The starting design was a nanobody with all three CDR loops resting against its target, a toxin from Methylococcaceae. Every structure and outcome described here was predicted by a model, and none was measured.

Target sequence: MQPYVLTQLAANDLKDIARYTLGQWGKKQSLQYANLLEKRFQEIADSTVISRSFSNLYPQIRVTHCEHHYIFYVHDEGERPCILAVLHERMDLVSRLPDRLG

Starting nanobody: QVQLVESGGGSVQAGGSLRLSCAASGRTFLIIIMAWFRQAPGKERENVAVIGVFNGKTYYAESVKGRFTISRDNAKNTVYLQMNSLKPEDTAVYYCAALRLKLADDSDGGERYYWGQGTQVTVSS

The two are predicted to dock like this:
């Protein structure tokens, strides 16, 4: 059992990242990048990451940084964390995340 | 895992106003849309109003535009339906609904909606 859950949006983000990194850096570096993201997801599940609130309006949404991406998630006590999105650090996160979530 | 409780229904004369409330509890952080539906006797349930939890966008059925307003209090996890200029044809059971995020492991067609038990609104002429 995976120690975390992905939304469909987050799973799509990871596919896009894999496609982009494969095209830009080749297979070895793309796999290394995917492993770094996976390690951060494990750290989120272990509650060992440094993270912050995304917005005062939605304080349960946590944000942590990994390489060139921000990982957005929620982690209720007693539940597996849910990865909401993995967005490039240069995106306009304030406007992008609410529009993507709905 | 999410419970929705409606309140504020009742009887009112045509032209009057009512305000419905729907309080959400439980694992509400996955909820992305809240909505009001209604069902009159012998009719299909119809969407009345929708609000996006994160983007605040609203949508209304044509039959209620200009008369009904959906709003949300994020701090209380509560959505409201302000109903003005009520007509006898607005008589129905009103249901609060919430839609959660699609998860990567959800089956196609799997249920992502939560429903309240409904509150009766009766508008007399």
């Amino acid at each position: 059992m995976q120690p975390y859950v992905l939304t469909q949006l987050a799973a799509n983000d990871l596919k896009d990242i894999a496609r982009y990194t494969l095209g830009q850096w080749g297979k070895k570096q793309s796999l290394q990048y995917a492993n770094l993201l996976e390690k951060r997801f494990q750290e989120i599940a272990d509650s060992t990451v440094i993270s912050r609130s995304f917005s005062n309006l939605y304080p349960q949404i946590r944000v942590t940084h990994c390489e060139h991406h921000y990982i957005f998630y929620v982690h209720d006590e007693g539940e597996r964390p849910c990865i909401l999105a993995v967005l490039h650090e240069r995106m306009d996160l304030v406007s992008r995340l609410p529009d993507r979530l709905g | 895992q999410v419970q929705l409780v409606e309140s504020g229904g009742g009887s009112v004369q045509a032209g009057g106003s009512l305000r419905l409330s729907c309080a959400a509890s439980g694992r509400t952080f996955l909820i992305i849309i809240m909505a009001w539906f209604r069902q009159a006797p012998g009719k299909e349930r119809e969407n009345v109003a929708v609000i996006g939890v994160f983007n605040g966008k609203t949508y209304y059925a044509e039959s209620v535009k200009g008369r009904f307003t959906i709003s949300r209090d994020n701090a209380k996890n509560t959505v409201y339906l302000q109903m003005n200029s009520l007509k006898p044809e607005d008589t129905a059971v009103y249901y609060c609904a919430a839609l959660r995020l699609k998860l990567a492991d959800d089956s196609d067609g799997g249920e992502r909606y939560y429903w309240g038990q409904g509150t009766q609104v009766t508008v007399s002429s």

Numbering runs sequentially along each chain, not by an antibody scheme. In CDR1, Arg27 formed a salt bridge with target Glu79. In CDR2, Val53, Phe54 and Asn55 made backbone hydrogen bonds to the target's terminal Gly102. In CDR3, Lys102 and Ala104 paired their backbones with target Gln8 and Leu6, while framework Asn74 hydrogen-bonded to the backbone of target Leu57. Substitutions always refer to the binder, and each candidate was built on, and compared with, the running best.

The first candidate was Phe54→Met/Asn55→Val. In CDR2, Phe54 had lain against target Tyr58, Ile61, Pro98 and Leu101, and Asn55 against target Gly102. The predicted hold on the target was far looser, and the binder could not be placed reliably. Losing a rigid ring from that largely nonpolar patch may have hurt, though Val55 could share the blame.

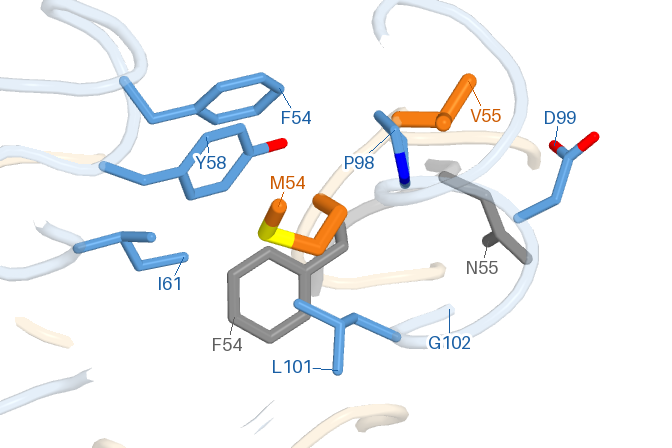
Phe54→Met/Asn55→Val near target Tyr58, Ile61, Pro98, Leu101 and Gly102, with old side chains gray, new ones orange and target residues blue. These views use one predicted model apiece and draw its polar contacts as dashes; the text counts only contacts that most of the models share.

Phe54→Ser/Leu103→Gln altered the same ring along with a CDR3 leucine that had touched target Val5 and Thr7. Per the model, the pair probably lowered affinity sharply. No dependable pose emerged, plausibly because two hydrophobic contacts had been handed to polar side chains.

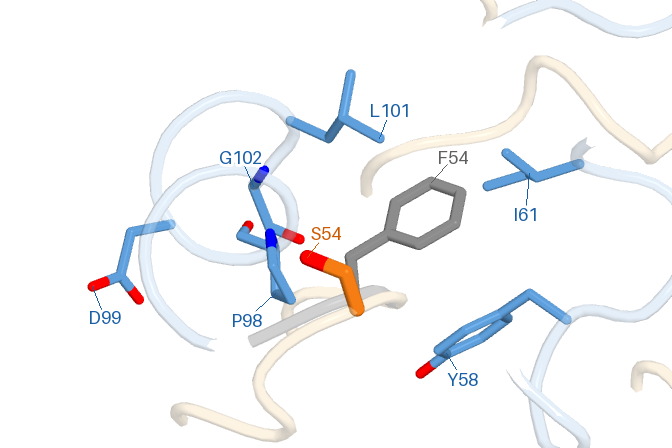
Phe54→Ser, laid onto the earlier design's pose, near target Tyr58, Ile61, Pro98 and Leu101.

Leu101→Asn replaced a CDR3 leucine that sat against the target's own Leu101. The computed verdict was a loss, with no settled pose. A polar amide was probably a poor partner for a leucine.

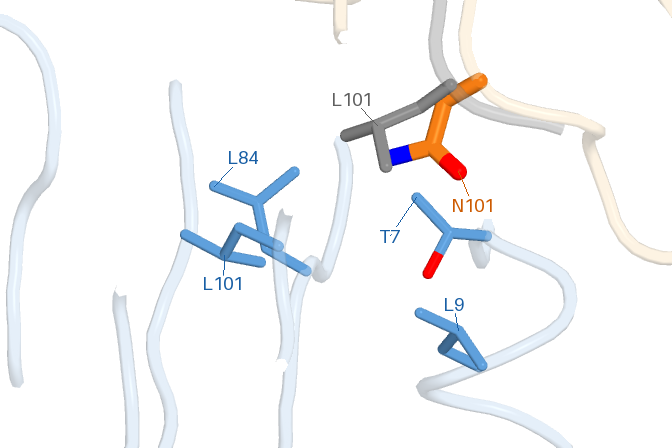
Leu101→Asn near target Thr7, Leu9, Leu84 and Leu101.

Leu103→Thr changed only the side chain lying on target Val5 and Thr7. Predicted engagement waned steeply, and the binder's position became uncertain. Threonine is shorter, more polar and branched close to the backbone, so it likely could not cover the same surface.

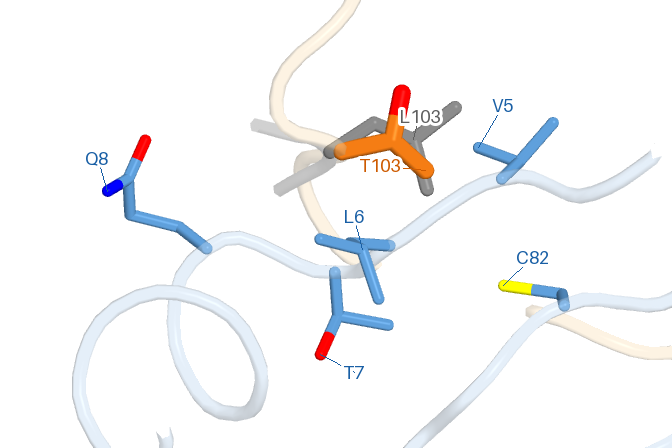
Leu103→Thr near target Val5, Leu6, Thr7 and Gln8.

Phe29→Ser/Asn55→Gly removed a CDR1 ring from target Val74 and Asp76, and the asparagine from target Gly102. The modelled interaction was roughly preserved. Ser29 still touched Val74 and now hydrogen-bonded to Asp76. Gly55 only grazed target Tyr58 and Pro98, and binder positions 54 and 55 both lost their backbone bonds to Gly102. A gain and a loss may have cancelled, and neither substitution was kept.

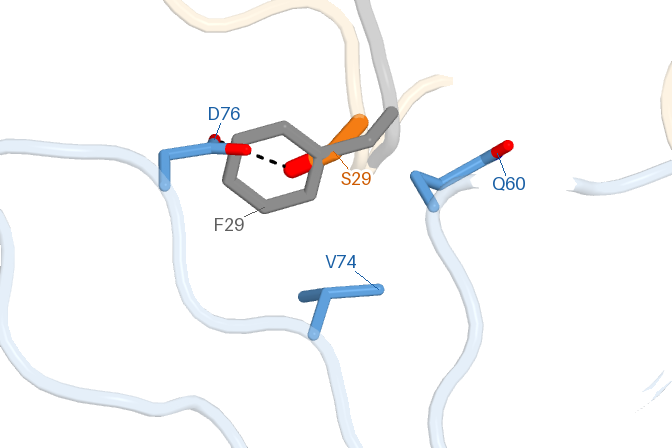
Phe29→Ser near target Gln60, Val74 and Asp76.

Phe29→Ser/Tyr113→Trp paired that same CDR1 substitution with one at a CDR3 tyrosine that had no steady target contact. The predicted hold was tighter, and this became the running best. Ser29 again met target Val74 and hydrogen-bonded to Asp76, while Trp113 made no lasting contact. A hydroxyl plausibly suited the carboxylate better than a ring did, but an indirect effect of Trp113 could not be excluded.

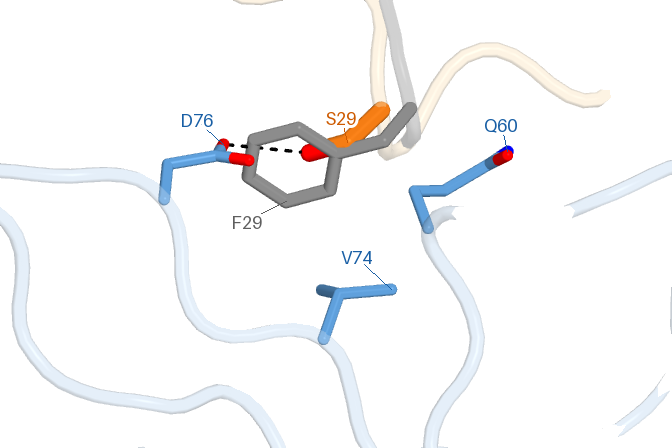
Phe29→Ser beside target Gln60, Val74 and Asp76.

Ser29→Ile/Leu30→Phe/Ile32→Leu reworked CDR1, where Ser29 had touched target Val74 and Asp76, Leu30 target Cys82, and Ile32 target Leu101. According to the model, affinity probably fell a long way, and no trustworthy pose remained. Losing the hydroxyl or crowding Cys82 could have been responsible.

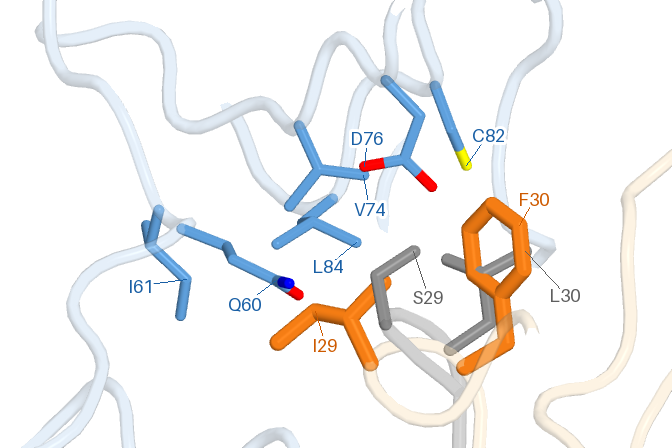
Ser29→Ile/Leu30→Phe near target Val74, Asp76, Cys82 and Leu84.

Phe54→Tyr/Asn55→Ser revisited the CDR2 pair on the target patch around Tyr58 and Gly102, where Phe54 now also made a backbone hydrogen bond to Tyr58. The computed verdict was neutral, so the running best stood. Both new residues reproduced the old contacts, suggesting that the patch accepted a hydroxyl on the ring, and that bonds made through the backbone did not require asparagine.

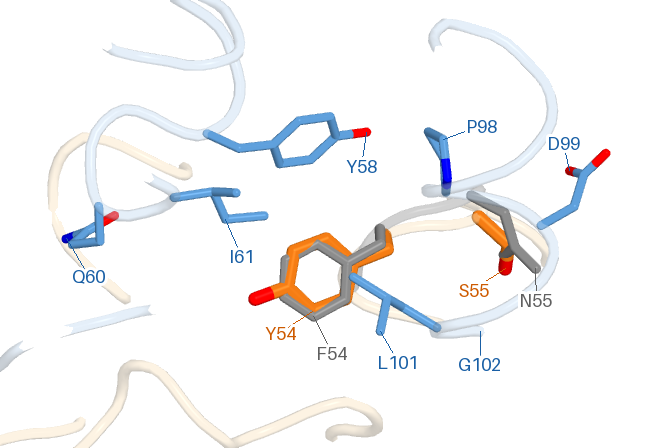
Phe54→Tyr/Asn55→Ser near target Tyr58, Ile61, Pro98, Leu101 and Gly102.

Ser29→Phe/Ile32→Lys changed the serine bonded to target Asp76 and the isoleucine resting on target Leu101. Predicted engagement persisted about unchanged, and the pair was set aside. Phe29 lay on Val74 and Asp76 without the hydrogen bond, while Lys32 merely brushed Leu101 and Gly102. Either both changes mattered little or they offset each other.

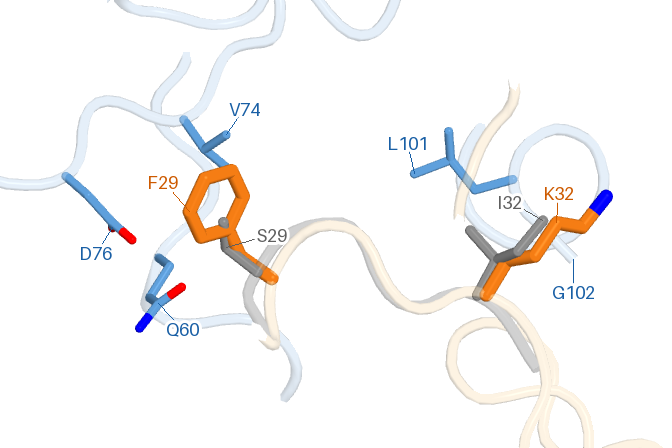
Ser29→Phe/Ile32→Lys near target Val74, Asp76, Leu101 and Gly102.

Ile32→Phe/Gly52→Leu enlarged the residue on target Leu101 and a CDR2 glycine that had only skimmed target Gly102. The modelled interaction was weakened. Phe32 hardly reached Leu101, whereas Leu52 pressed against Gly102. Binder Asn55 and Asn74 gained hydrogen bonds to target Tyr58 and Leu57, but Phe54 left target Pro98, and both Phe54 and Asn55 lost their backbone bonds to Gly102. The added bulk may have shifted CDR2.

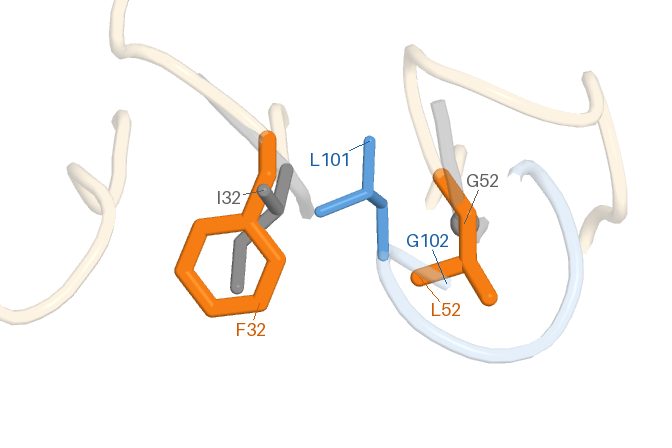
Ile32→Phe/Gly52→Leu near target Leu101 and Gly102.

Ser29→Val/Phe54→Trp/Asn55→Thr altered the contacts with target Asp76, the Tyr58 patch and Gly102 together. The predicted hold was looser. Val29 touched target Gln60 and Val74 but could not bond to Asp76, Trp54 missed Pro98, and binder Leu103 slipped off target Val5. Extra hydrogen bonds from Thr55 to Gly102 and from binder Arg27 to the target Arg80 backbone apparently did not compensate.

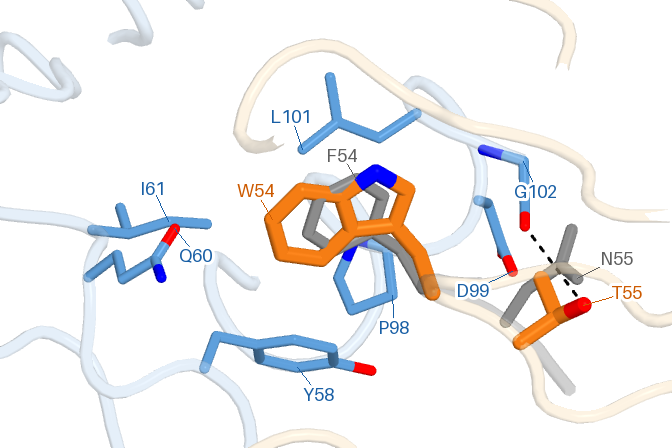
Phe54→Trp/Asn55→Thr near target Tyr58, Ile61, Pro98, Leu101 and Gly102.

Ile32→Lys came next on its own, replacing the side chain against target Leu101. Per the model, it probably boosted affinity, and it joined the running best. Lys32 made only glancing contact with Leu101 and Gly102. Binder Phe54 left target Pro98, and the CDR2 backbone bonds from positions 54 and 55 to Gly102 gave way to a side-chain bond from Asn55. These contacts did not explain the gain, though attraction to the target's terminal carboxylate was conceivable. Since Lys32 with Phe29 had been neutral, serine appeared to be the better residue at 29.

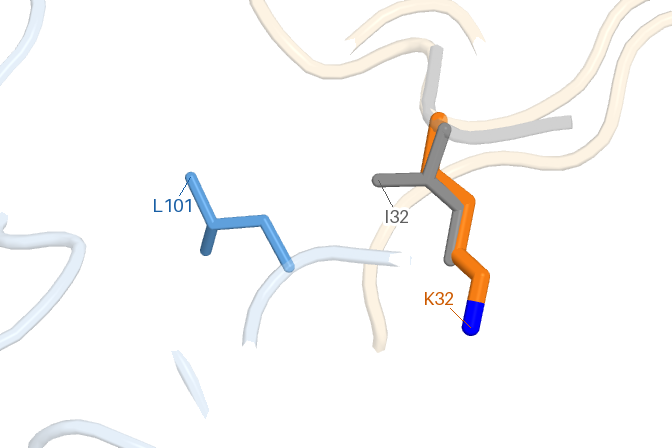
Ile32→Lys near target Leu101.

Leu30→Ile/Leu103→Ile swapped two leucines for their isomer, one on target Cys82 and the other on target Val5 and Thr7. The computed verdict was a loss. Ile30 kept Cys82, Ile103 kept only Thr7, and binder Arg27 lost its salt bridge to target Glu79. With hydrophobicity barely altered, side-chain shape was the likelier cause.

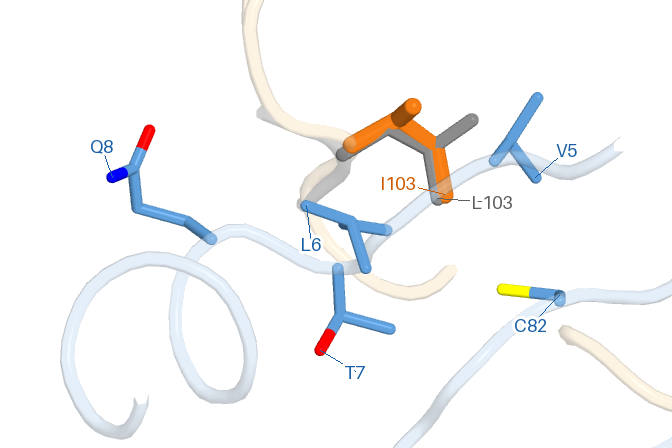
Leu103→Ile near target Val5, Leu6, Thr7 and Gln8.

Thr28→Ala/Lys57→Asn/Leu99→Ile changed one residue in each CDR. Thr28 had grazed target Asp76, and the other two had no steady contact. Predicted engagement intensified, and all three were carried forward. The new residues were just as peripheral, but binder Ser29 gained contact with target Gln60 and a backbone hydrogen bond to Asp76. Meanwhile, binder Phe54 left target Ile61, Leu103 left target Val5, and Arg27 drew near the like-charged target Arg80. The loops may have settled differently, though no single substitution could be credited.

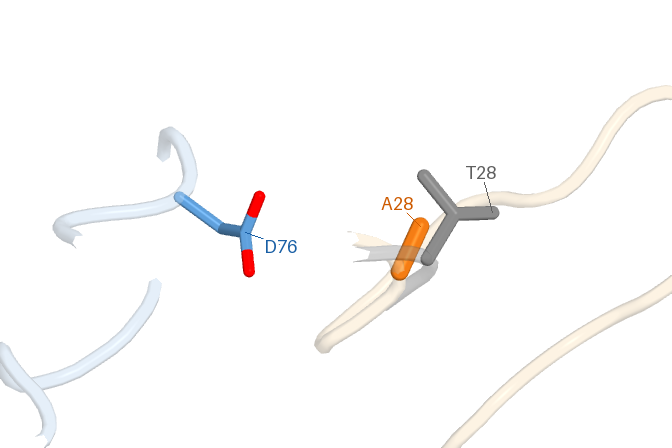
Thr28→Ala near target Asp76.

Phe54→Leu/Leu103→Phe exchanged the residue types at two sites, the first then touching target Tyr58 and Leu101, and the second target Thr7. The modelled interaction was greatly weakened. Leu54 kept the same partners, but Phe103 moved from Thr7 to target Val5 and Cys82. Binder Lys102 stopped packing against target Gln8, while Leu30 picked up target Val74. The ring may have disturbed CDR3, or the smaller Leu54 may have covered its patch less well.

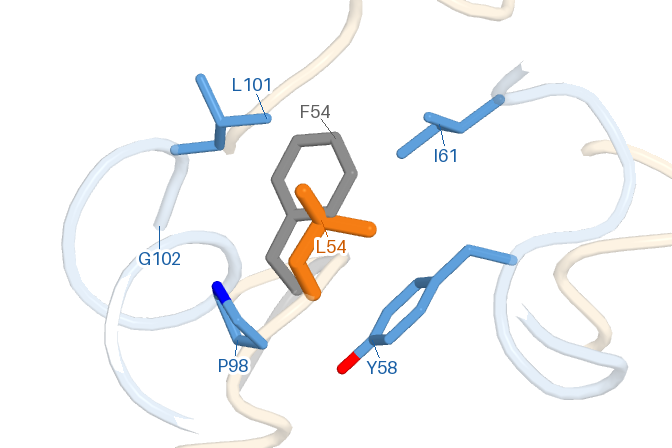
Phe54→Leu near target Tyr58, Ile61, Pro98 and Leu101.

Gly52→Lys/Asn55→Gly changed two CDR2 residues, of which Gly52 by then had no steady contact and Asn55 scarcely reached target Gly102. The predicted hold was tighter, making this the running best. Lys52 found no stable partner, and Gly55 took over the backbone hydrogen bond to target Tyr58 from Phe54. Glycine's flexibility may have helped the loop settle, but it had appeared in a neutral candidate earlier, so Lys52 or the changed background may have mattered.

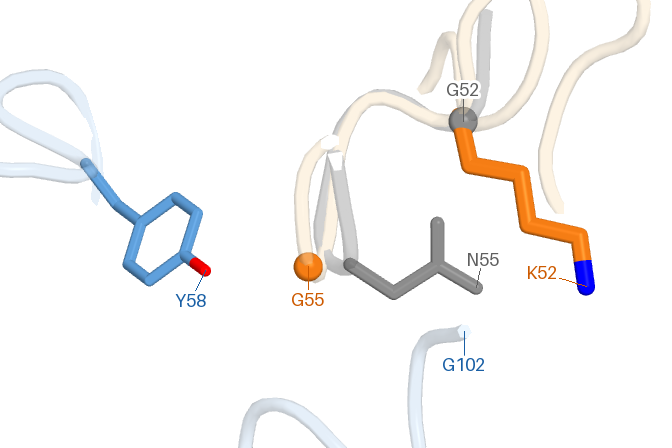
Gly52→Lys/Asn55→Gly near target Tyr58 and Gly102.

In Phe54→Val/Gly55→Leu/Ala104→Leu, the old ring had covered target Tyr58, Pro98, Leu101 and Gly102, Gly55 had bonded to Tyr58, and Ala104 had paired with target Leu6. Per the model, affinity probably dropped sharply. Val54 lost Gly102, and Leu55 leaned on Pro98 and Gly102 without the Tyr58 bond. Leu104 kept Leu6 and added target Ala11. The new packing seemingly could not make up for the missing ring and hydrogen bond.

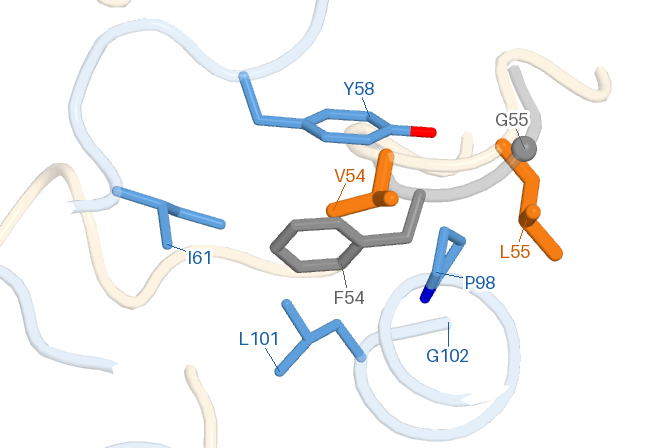
Phe54→Val/Gly55→Leu near target Tyr58, Pro98, Leu101 and Gly102.

The best design overall carried Thr28→Ala/Phe29→Ser/Ile32→Lys/Gly52→Lys/Asn55→Gly/Lys57→Asn/Leu99→Ile/Tyr113→Trp. It was predicted to bind far better than the starting design, with a confidently modelled interface.

Final nanobody: QVQLVESGGGSVQAGGSLRLSCAASGRASLIKIMAWFRQAPGKERENVAVIKVFGGNTYYAESVKGRFTISRDNAKNTVYLQMNSLKPEDTAVYYCAAIRLKLADDSDGGERWYWGQGTQVTVSS

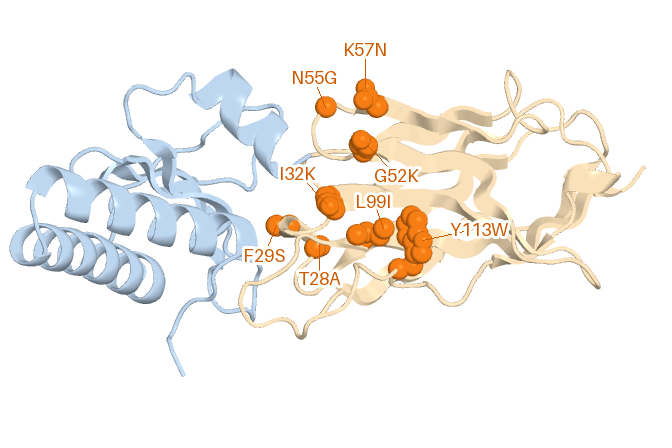
The final complex, with the target pale blue, the binder pale orange and side chains that differ from the start as orange spheres.

The predictions favored a binder that kept its hydrophobic anchors. These were leucine at 101 against target Leu101, leucine at 103 against target Thr7, and phenylalanine, or perhaps tyrosine, at 54 against target Tyr58, Pro98 and Leu101. Around them, the best design retained Leu30 on target Cys82, the Arg27 salt bridge to target Glu79, and the backbone pairing of Lys102 and Ala104 with target Gln8 and Leu6. Framework Asn74 and Asn77 added hydrogen bonds along the target loop from Asn56 to Gln60.

Elsewhere, the predictions favored a small hydrogen-bonding serine at 29 beside target Asp76, lysine over isoleucine at 32 and, less certainly, glycine at 55 beside target Tyr58. They argued most directly against the polar replacements tried at 101 and 103. Candidates with a differently shaped residue at 30 or 103, or with tryptophan or a non-aromatic residue at 54, also fared worse in the model, although all except Leu103→Thr carried other substitutions too.